Designing a nanobody against a Rhizobium DUF86 protein

The target is a DUF86 domain-containing protein from an unclassified Rhizobium, and the sequence used may cover only one domain.

Target sequence: MSEIDRLLDYLHRMQSAATQAIDFTRDLQPDAFERDTKTQMAVAMAFVLIGEAATRLSSRFPDFVADHPEIAWAKIRGMRDLIAHDYGELDMPVVWRTLKNELPVLIDLISQLHSRRMQGE

Starting nanobody: QVQLAESGGGLVQPGGSLRLSCSASGGISNFNTMGWYRQAPGKQRELVASIIILSPGKTNYADSVKGRFTISRDNVEKRVYLEMNNLKPEDTAVYYCNADTLLNDYWGQGTQVTVSS

This is the structural model for those sequences.
Amino acid sequence: MSEIDRLLDYLHRMQSAATQAIDFTRDLQPDAFERDTKTQMAVAMAFVLIGEAATRLSSRFPDFVADHPEIAWAKIRGMRDLIAHDYGELDMPVVWRTLKNELPVLIDLISQLHSRRMQGE
Amino acid sequence: QVQLAESGGGLVQPGGSLRLSCSASGGISNFNTMGWYRQAPGKQRELVASIIILSPGKTNYADSVKGRFTISRDNVEKRVYLEMNNLKPEDTAVYYCNADTLLNDYWGQGTQVTVSS
Repeated sequence: MSEIDRLLDYLHRMQSAATQAIDFTRDLQPDAFERDTKTQMAVAMAFVLIGEAATRLSSRFPDFVADHPEIAWAKIRGMRDLIAHDYGELDMPVVWRTLKNELPVLIDLISQLHSRRMQGE
Repeated sequence: QVQLAESGGGLVQPGGSLRLSCSASGGISNFNTMGWYRQAPGKQRELVASIIILSPGKTNYADSVKGRFTISRDNVEKRVYLEMNNLKPEDTAVYYCNADTLLNDYWGQGTQVTVSS
């Protein structure tokens, strides 16, 4: 597997997990999400998967991460760490606002990066 | 539009106390982490204290302020506080409220803290 193929795989994993979190919550309201323990766990796992791929990407491609500060790599890794270690204490309103307000932006940013790298950019 | 507003800065003698407050225009539940940074003239901005909103009860402090400063949040989720006790001349700086989300950082305008005889 080429280095570019591995980079694109990590980006795809981030985008796929973010898309799943949005899909799981498409028809929910905030108060329904706060009562829906199963969907909360599914969304939390999506954030873990996003952060794990970001961690691997940051470790293997540090120059790529440095060149693309429009993605807050350290914050994404940090959120994964909190979710993995402190799940029982998470503030679900904060999780909700993150998934609704920021995951669509992250998906769009990743799509732009993925397309440029596929084109040789 | 996210806005952070600091208050509570001022001039105090060594050994004195101040309480800084940071209000967030949409409440603090908009953020993953909030905290206080400070910058003295000619120095880099440095973390003083942070509190994790996403996982309540988690705080972090710079070594130079441990045991003297306490970060906390109010019960109505509108503000974050920095209680500063036993202030020293080296604590003199502009103090900035900071908050972040997954993709963005937000900063207040800053409030001056001066510790002088």

The site is mostly helical, with nonpolar target residues such as I76, M79 and L82 alongside charged K75, D86, R97 and E102, plus a loop spanning E89 to D91. No binding was measured; every structure and outcome here is a computer prediction.

Numbering is sequential along each chain, not by an antibody scheme. All substitutions are in the nanobody, and target residues are marked as such. Each design is compared with the parent sequence, the best so far.

What happens with S29D in CDR1, P56S in CDR2 and L102F in CDR3?

Result: The design is expected to be a stronger binder and becomes the parent sequence. F102 keeps the leucine's contacts with target I76, M79, T98 and E102 and also reaches target F47, L103 and L106, so the larger ring probably fills this nonpolar pocket better. D29 gains a backbone hydrogen bond to target R97, and S56 settles against target E89, while K58 loses its salt bridge to target D86. No single substitution can take the credit.

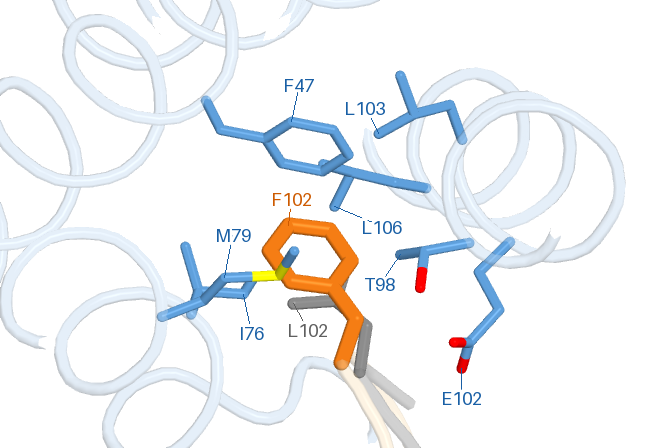
L102F with target F47, I76, M79 and L106, showing the old side chain in gray, the new in orange and the target's residues in blue. Only one of the repeated predictions is pictured each time, with dashes for its possible hydrogen bonds; the text counts only contacts that most of the models share.

How does the nanobody respond to N30A in CDR1 and L103H in CDR3?

Result: It is far less likely to bind, by the model, which finds no reliable placement. Alanine cannot make N30's hydrogen bond to target R97, and polar histidine may suit target I76, V105 and L106 less well than leucine does.

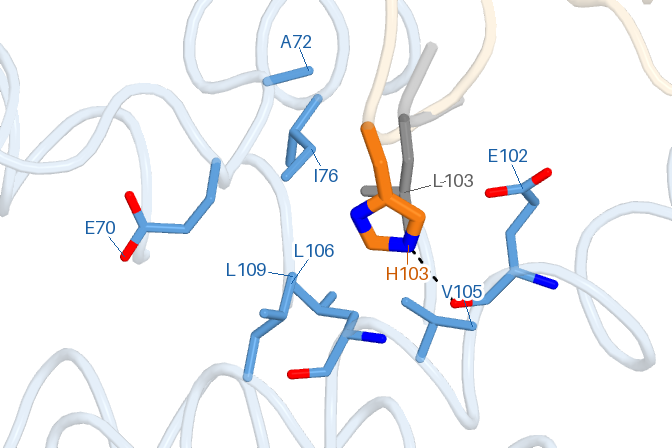
L103H beside target I76, E102, V105 and L106.

What about N32M in CDR1, with F102M and L103K in CDR3?

Result: These are predicted to diminish binding sharply, leaving the docking uncertain. N32 only grazes the target, so the likelier causes are losing the ring at 102 and putting a charge where nanobody L103 meets nonpolar side chains.

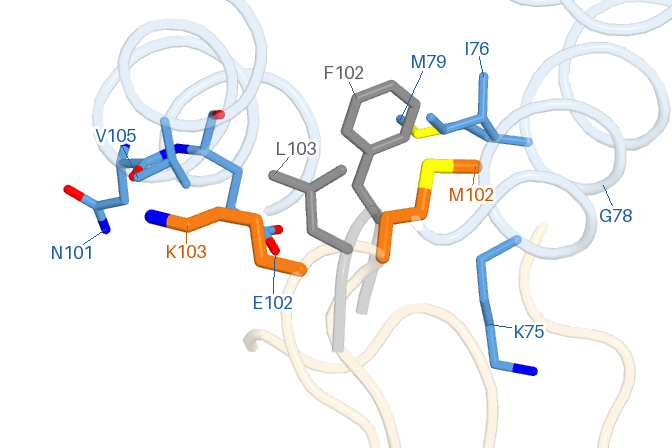
F102M and L103K, overlaid on the parent's pose, near target I76, M79 and V105.

What follows from F31W in CDR1 and D100E in CDR3?

Result: The pair is expected to enhance affinity greatly and is carried forward. The local contacts do not explain why. W31, like the phenylalanine, only brushes target V94, and E100 still touches target K75, though both it and D105 lose their salt bridges to that lysine. The gain may lie in CDR1, where D29 now forms a salt bridge with target R97 and N30 moves its hydrogen bond from target R97 to T98.

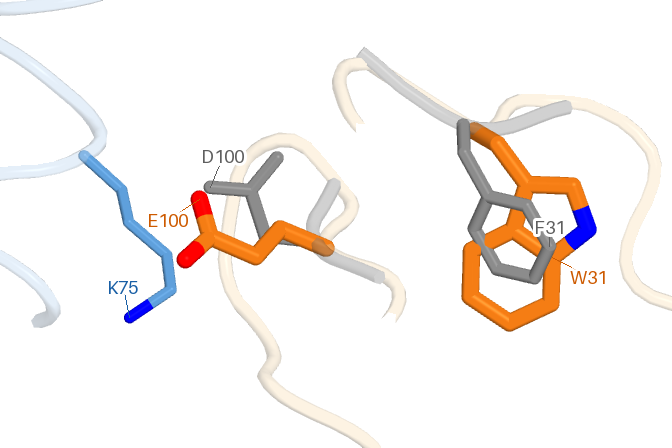
D100E and F31W, with target K75.

How do I52L and S55E, both in CDR2, fare?

Result: The design is expected to be a much weaker binder, with no dependable bound structure. In the parent, S55 hydrogen-bonds to target D86 and lies against target E89, so a glutamate there may be repelled. Leucine also reshapes the side chain that meets target L82.

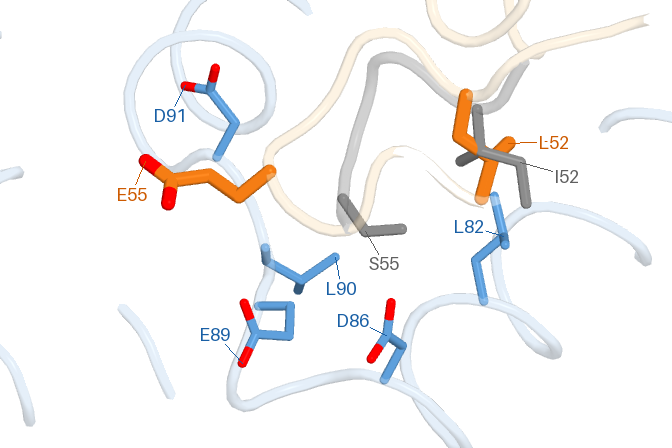
S55E and I52L, overlaid on the parent's pose, near target L82, D86 and E89.

What if S55D in CDR2 is paired with T101F in CDR3?

Result: Binding is predicted to diminish greatly, and the model cannot settle on a complex. Aspartate also brings negative charge toward target D86 and E89, while phenylalanine lacks the hydroxyl with which T101 can hydrogen-bond to target E102.

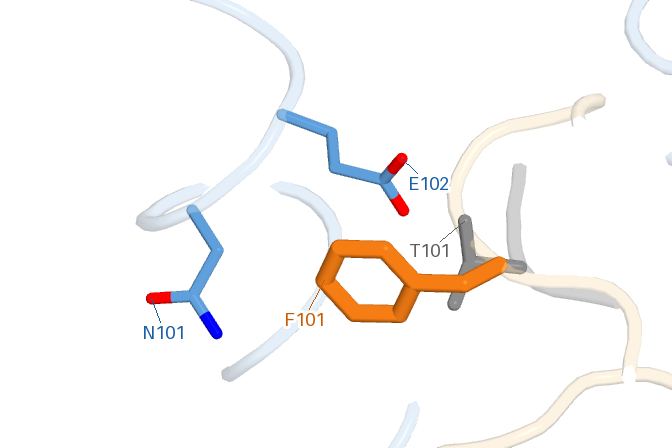
T101F, overlaid on the parent's pose, beside target N101 and E102.

What is the effect of S55R in CDR2 with L103D in CDR3?

Result: They are expected to reduce affinity severely, and no trustworthy pose emerges. Aspartate replaces leucine's nonpolar contacts with a negative charge beside target E102. Arginine might complement target D86 in charge, but could be too large for the serine's place.

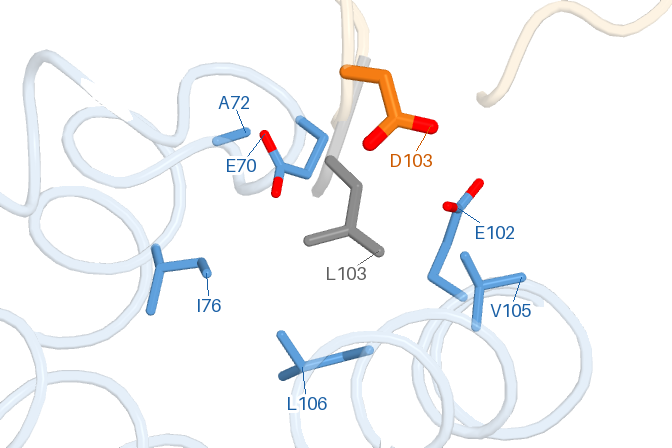
L103D among target I76, E102, V105 and L106.

How do I52Y and S56H in CDR2 work with L103F in CDR3?

Result: This design is much less likely to bind, by the model, and its position is unresolved. Rings may crowd the places where I52 meets target L82 and nanobody L103 meets target V105 and L106. Histidine also replaces a serine that hydrogen-bonds to target D86.

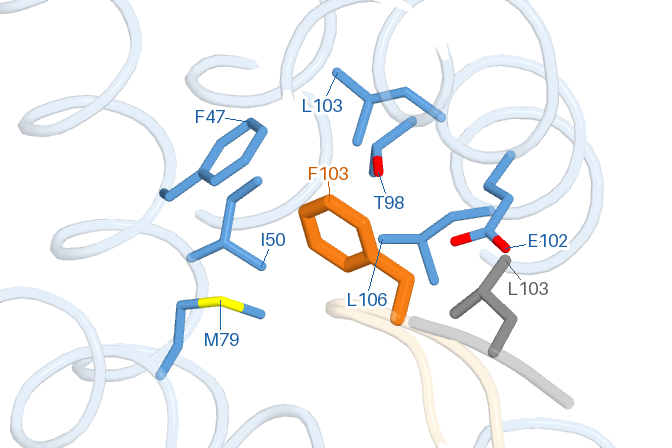
L103F with target F47, M79, E102 and L106.

What comes of D29A in CDR1 and F102Y in CDR3?

Result: A far weaker binder is expected, with no convincing docked structure. Alanine cannot form D29's salt bridge with target R97, and tyrosine's hydroxyl may be hard to bury in the nonpolar pocket that holds F102.

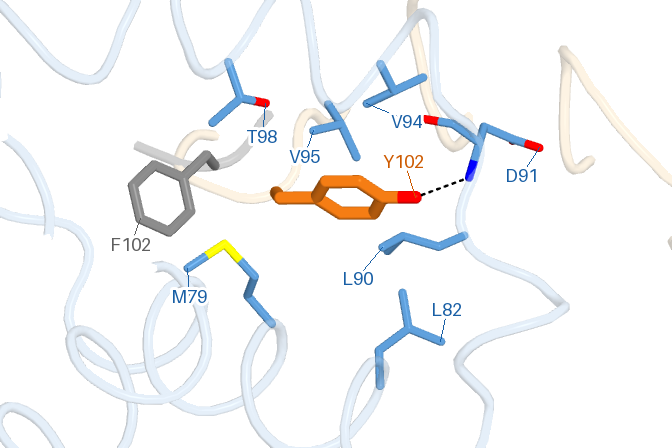
F102Y near target M79, L82, V94 and T98.

What do D29S and N30S do to CDR1?

Result: They are expected to reduce affinity. S29 keeps the backbone hydrogen bond to target R97 but loses the salt bridge. The shorter S30 still hydrogen-bonds to target E102, but no longer to target T98 or N101. This thinner polar network plausibly explains the decline, along with S56 losing its bonds to target D86.

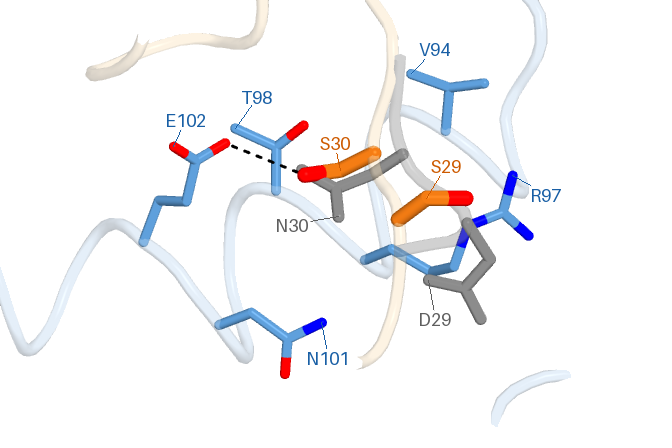
N30S and D29S beside target R97, T98, N101 and E102.

What about two arginines, N30R in CDR1 and N104R in CDR3?

Result: The design is less likely to bind, by the model. R30 lies against target P93 and V94, giving up the hydrogen bonds to target T98, N101 and E102, and D29 loses its salt bridge. Despite its opposite charge, R104 only skims target E102, to which N104 hydrogen-bonds. New bonds from N32 and S56 apparently do not compensate.

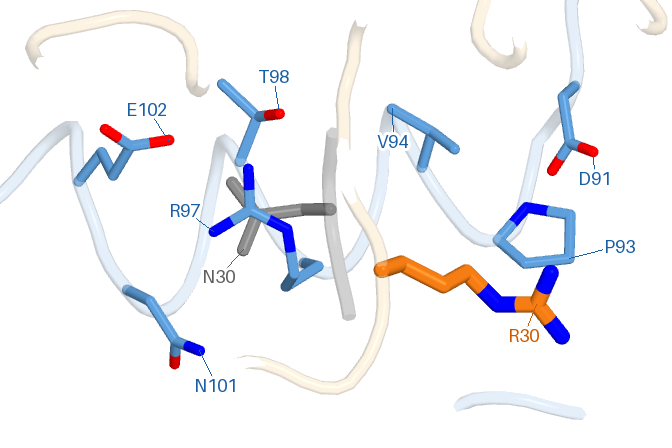
N30R with target P93, V94, R97 and T98.

What happens when N32A, S56K and F102D change all three CDRs?

Result: They are predicted to diminish binding greatly, and the nanobody docks differently. D102 leaves the pocket for a salt bridge with target R77, probably because burying a charge is costly. K56 trades the serine's bonds to target D86 for backbone bonds to target G88 and E89, and A32 makes little contact.

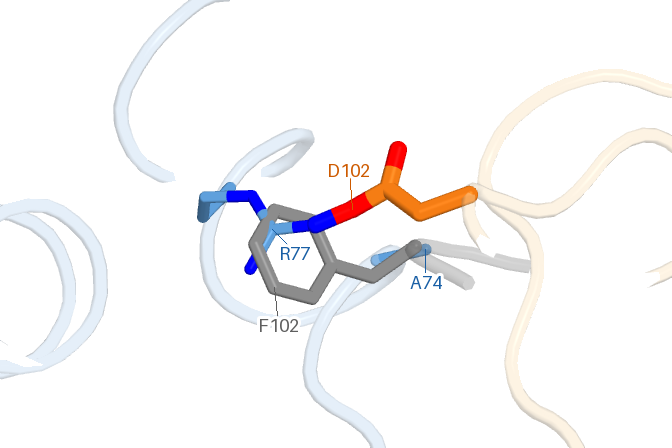
F102D beside target A74 and R77, with the parent overlaid on the new pose.

How do I52V in CDR2 and F102W in CDR3 perform?

Result: This is expected to be a much weaker binder. The shorter V52 all but loses target L82. W102 stays in the pocket and reaches target I50, but loses target L106 and the backbone hydrogen bond to target E102, suggesting that the larger ring displaces the loop.

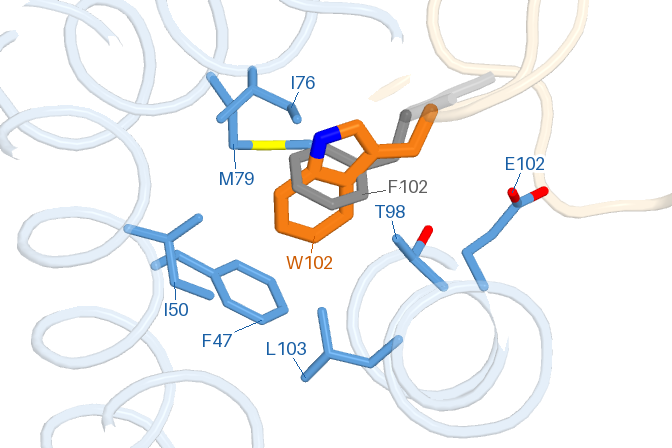
F102W among target F47, I50, I76 and M79.

What follows from I53N and L54N in CDR2?

Result: Affinity is expected to fall. Position 53 hardly meets the target either way, but L54 nestles among target M79, L82, L90 and V94, with a backbone hydrogen bond to target D91. N54 gives all this up for contact with target E89, so losing the nonpolar side chain is the likelier cause.

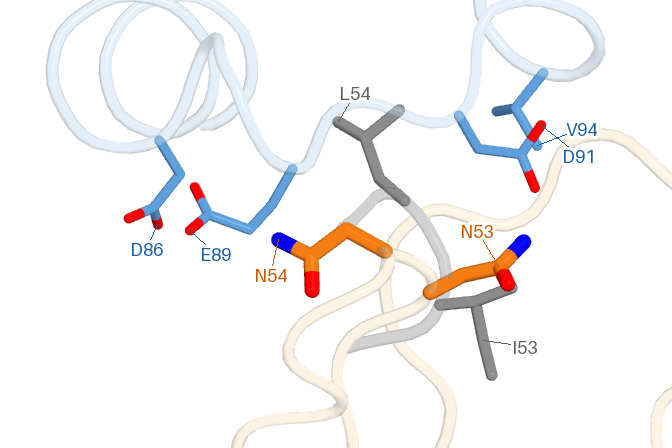
L54N and I53N near target E89, D91 and V94, with the parent overlaid on the new pose.

What if I52F in CDR2 joins E100N and L103K in CDR3?

Result: The model rates the design far less likely to bind, and places it differently. K103 abandons the leucine's nonpolar patch for salt bridges with target D86 and E89. F52 moves from target L82 to N101, E102 and V105, and N100 from target K75 to V94. The new charge pairs apparently cannot replace the parent's fit.

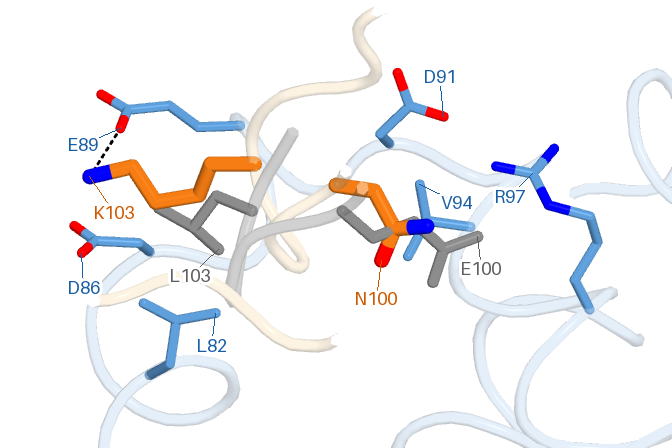
L103K and E100N near target D86, E89 and V94, with the parent overlaid on the new pose.

What is the effect of N32I in CDR1 with S56Y in CDR2?

Result: The pair is predicted to boost binding, and this design becomes the parent sequence. I32 makes a nonpolar contact with target M79, which asparagine only grazes. Y56 gives up the serine's bonds to target D86 but spreads across target E89, L90 and D91, hydrogen-bonding to the backbone of target L90. Either could help, as could D29's new hydrogen bond to target N101 and D105's restored salt bridge with target K75.

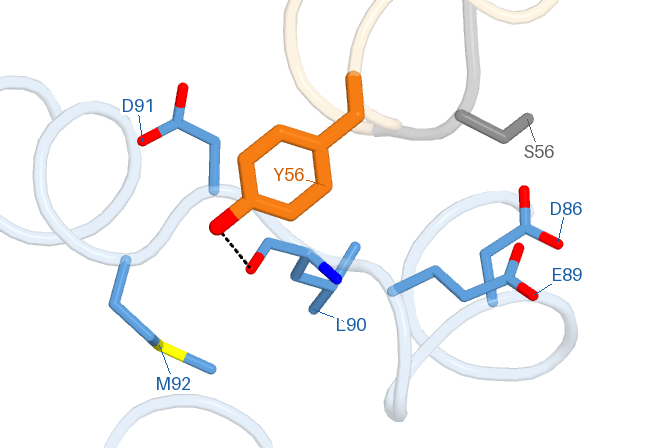
S56Y beside target D86, E89, L90 and D91.

How does Y56L in CDR2 combine with T101Y and F102V in CDR3?

Result: Together they are expected to reduce affinity steeply, and the complex is poorly defined. Leucine lacks Y56's hydrogen-bonding hydroxyl, tyrosine may be too bulky for T101's place beside target E102, and valine is probably too short to fill the pocket.

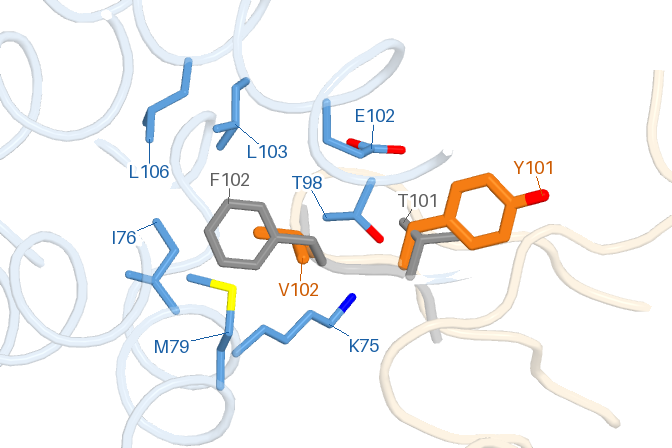
F102V and T101Y near target I76, M79, T98 and E102.

What comes of K58F in CDR2 and F102L in CDR3?

Result: A much weaker binder is expected. L102 keeps target I76, M79 and T98 and the backbone bond to target E102, but loses target F47, L103 and L106, again suggesting that the ring fits better. F58 rests on target D86, which the lysine scarcely reaches, while I32 loses target M79.

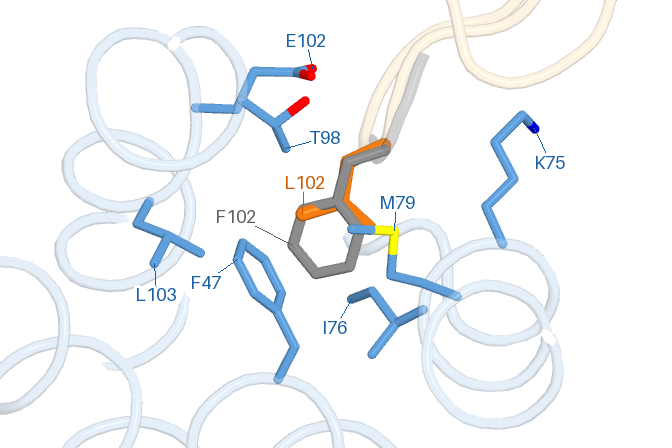
F102L among target F47, I76, M79 and T98.

The best design overall is the one that adds N32I and S56Y. Relative to the start it carries S29D, F31W, N32I, P56Y, D100E and L102F, and it is expected to be a far stronger binder, with a confidently modelled interface.

Final nanobody: QVQLAESGGGLVQPGGSLRLSCSASGGIDNWITMGWYRQAPGKQRELVASIIILSYGKTNYADSVKGRFTISRDNVEKRVYLEMNNLKPEDTAVYYCNAETFLNDYWGQGTQVTVSS

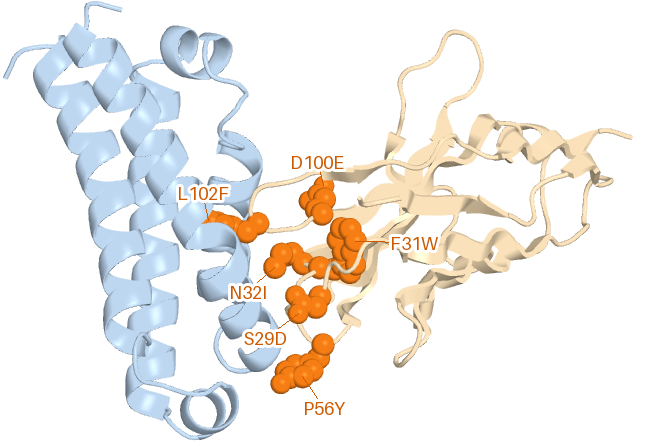
The whole final complex, with the target in pale blue, the nanobody in pale orange and side chains that differ from the start as orange spheres.

What does this target want? Since substitutions always come in groups, each preference is an inference. The predictions favor a nonpolar core on the nanobody: phenylalanine at 102 in the pocket of target F47, I76 and M79, leucine at 103 against target V105 and L106, and I52, L54 and I32 over target L82 and M79.

Around that core, they favor D29 paired with target R97, N30 hydrogen-bonding to target T98, N101 and E102, and small polar T101 and N104 beside target E102. A serine at 55 suits target D86, Y56 covers the neighbouring target loop, and acidic E100 and D105 face target K75. W31 is worth keeping along with E100, though their benefit is unexplained.

The predictions argue against charge at 55, 102 or 103, rings at 52, 101 or 103, a polar residue at 54, and any of the tested replacements for F102, whether smaller or larger.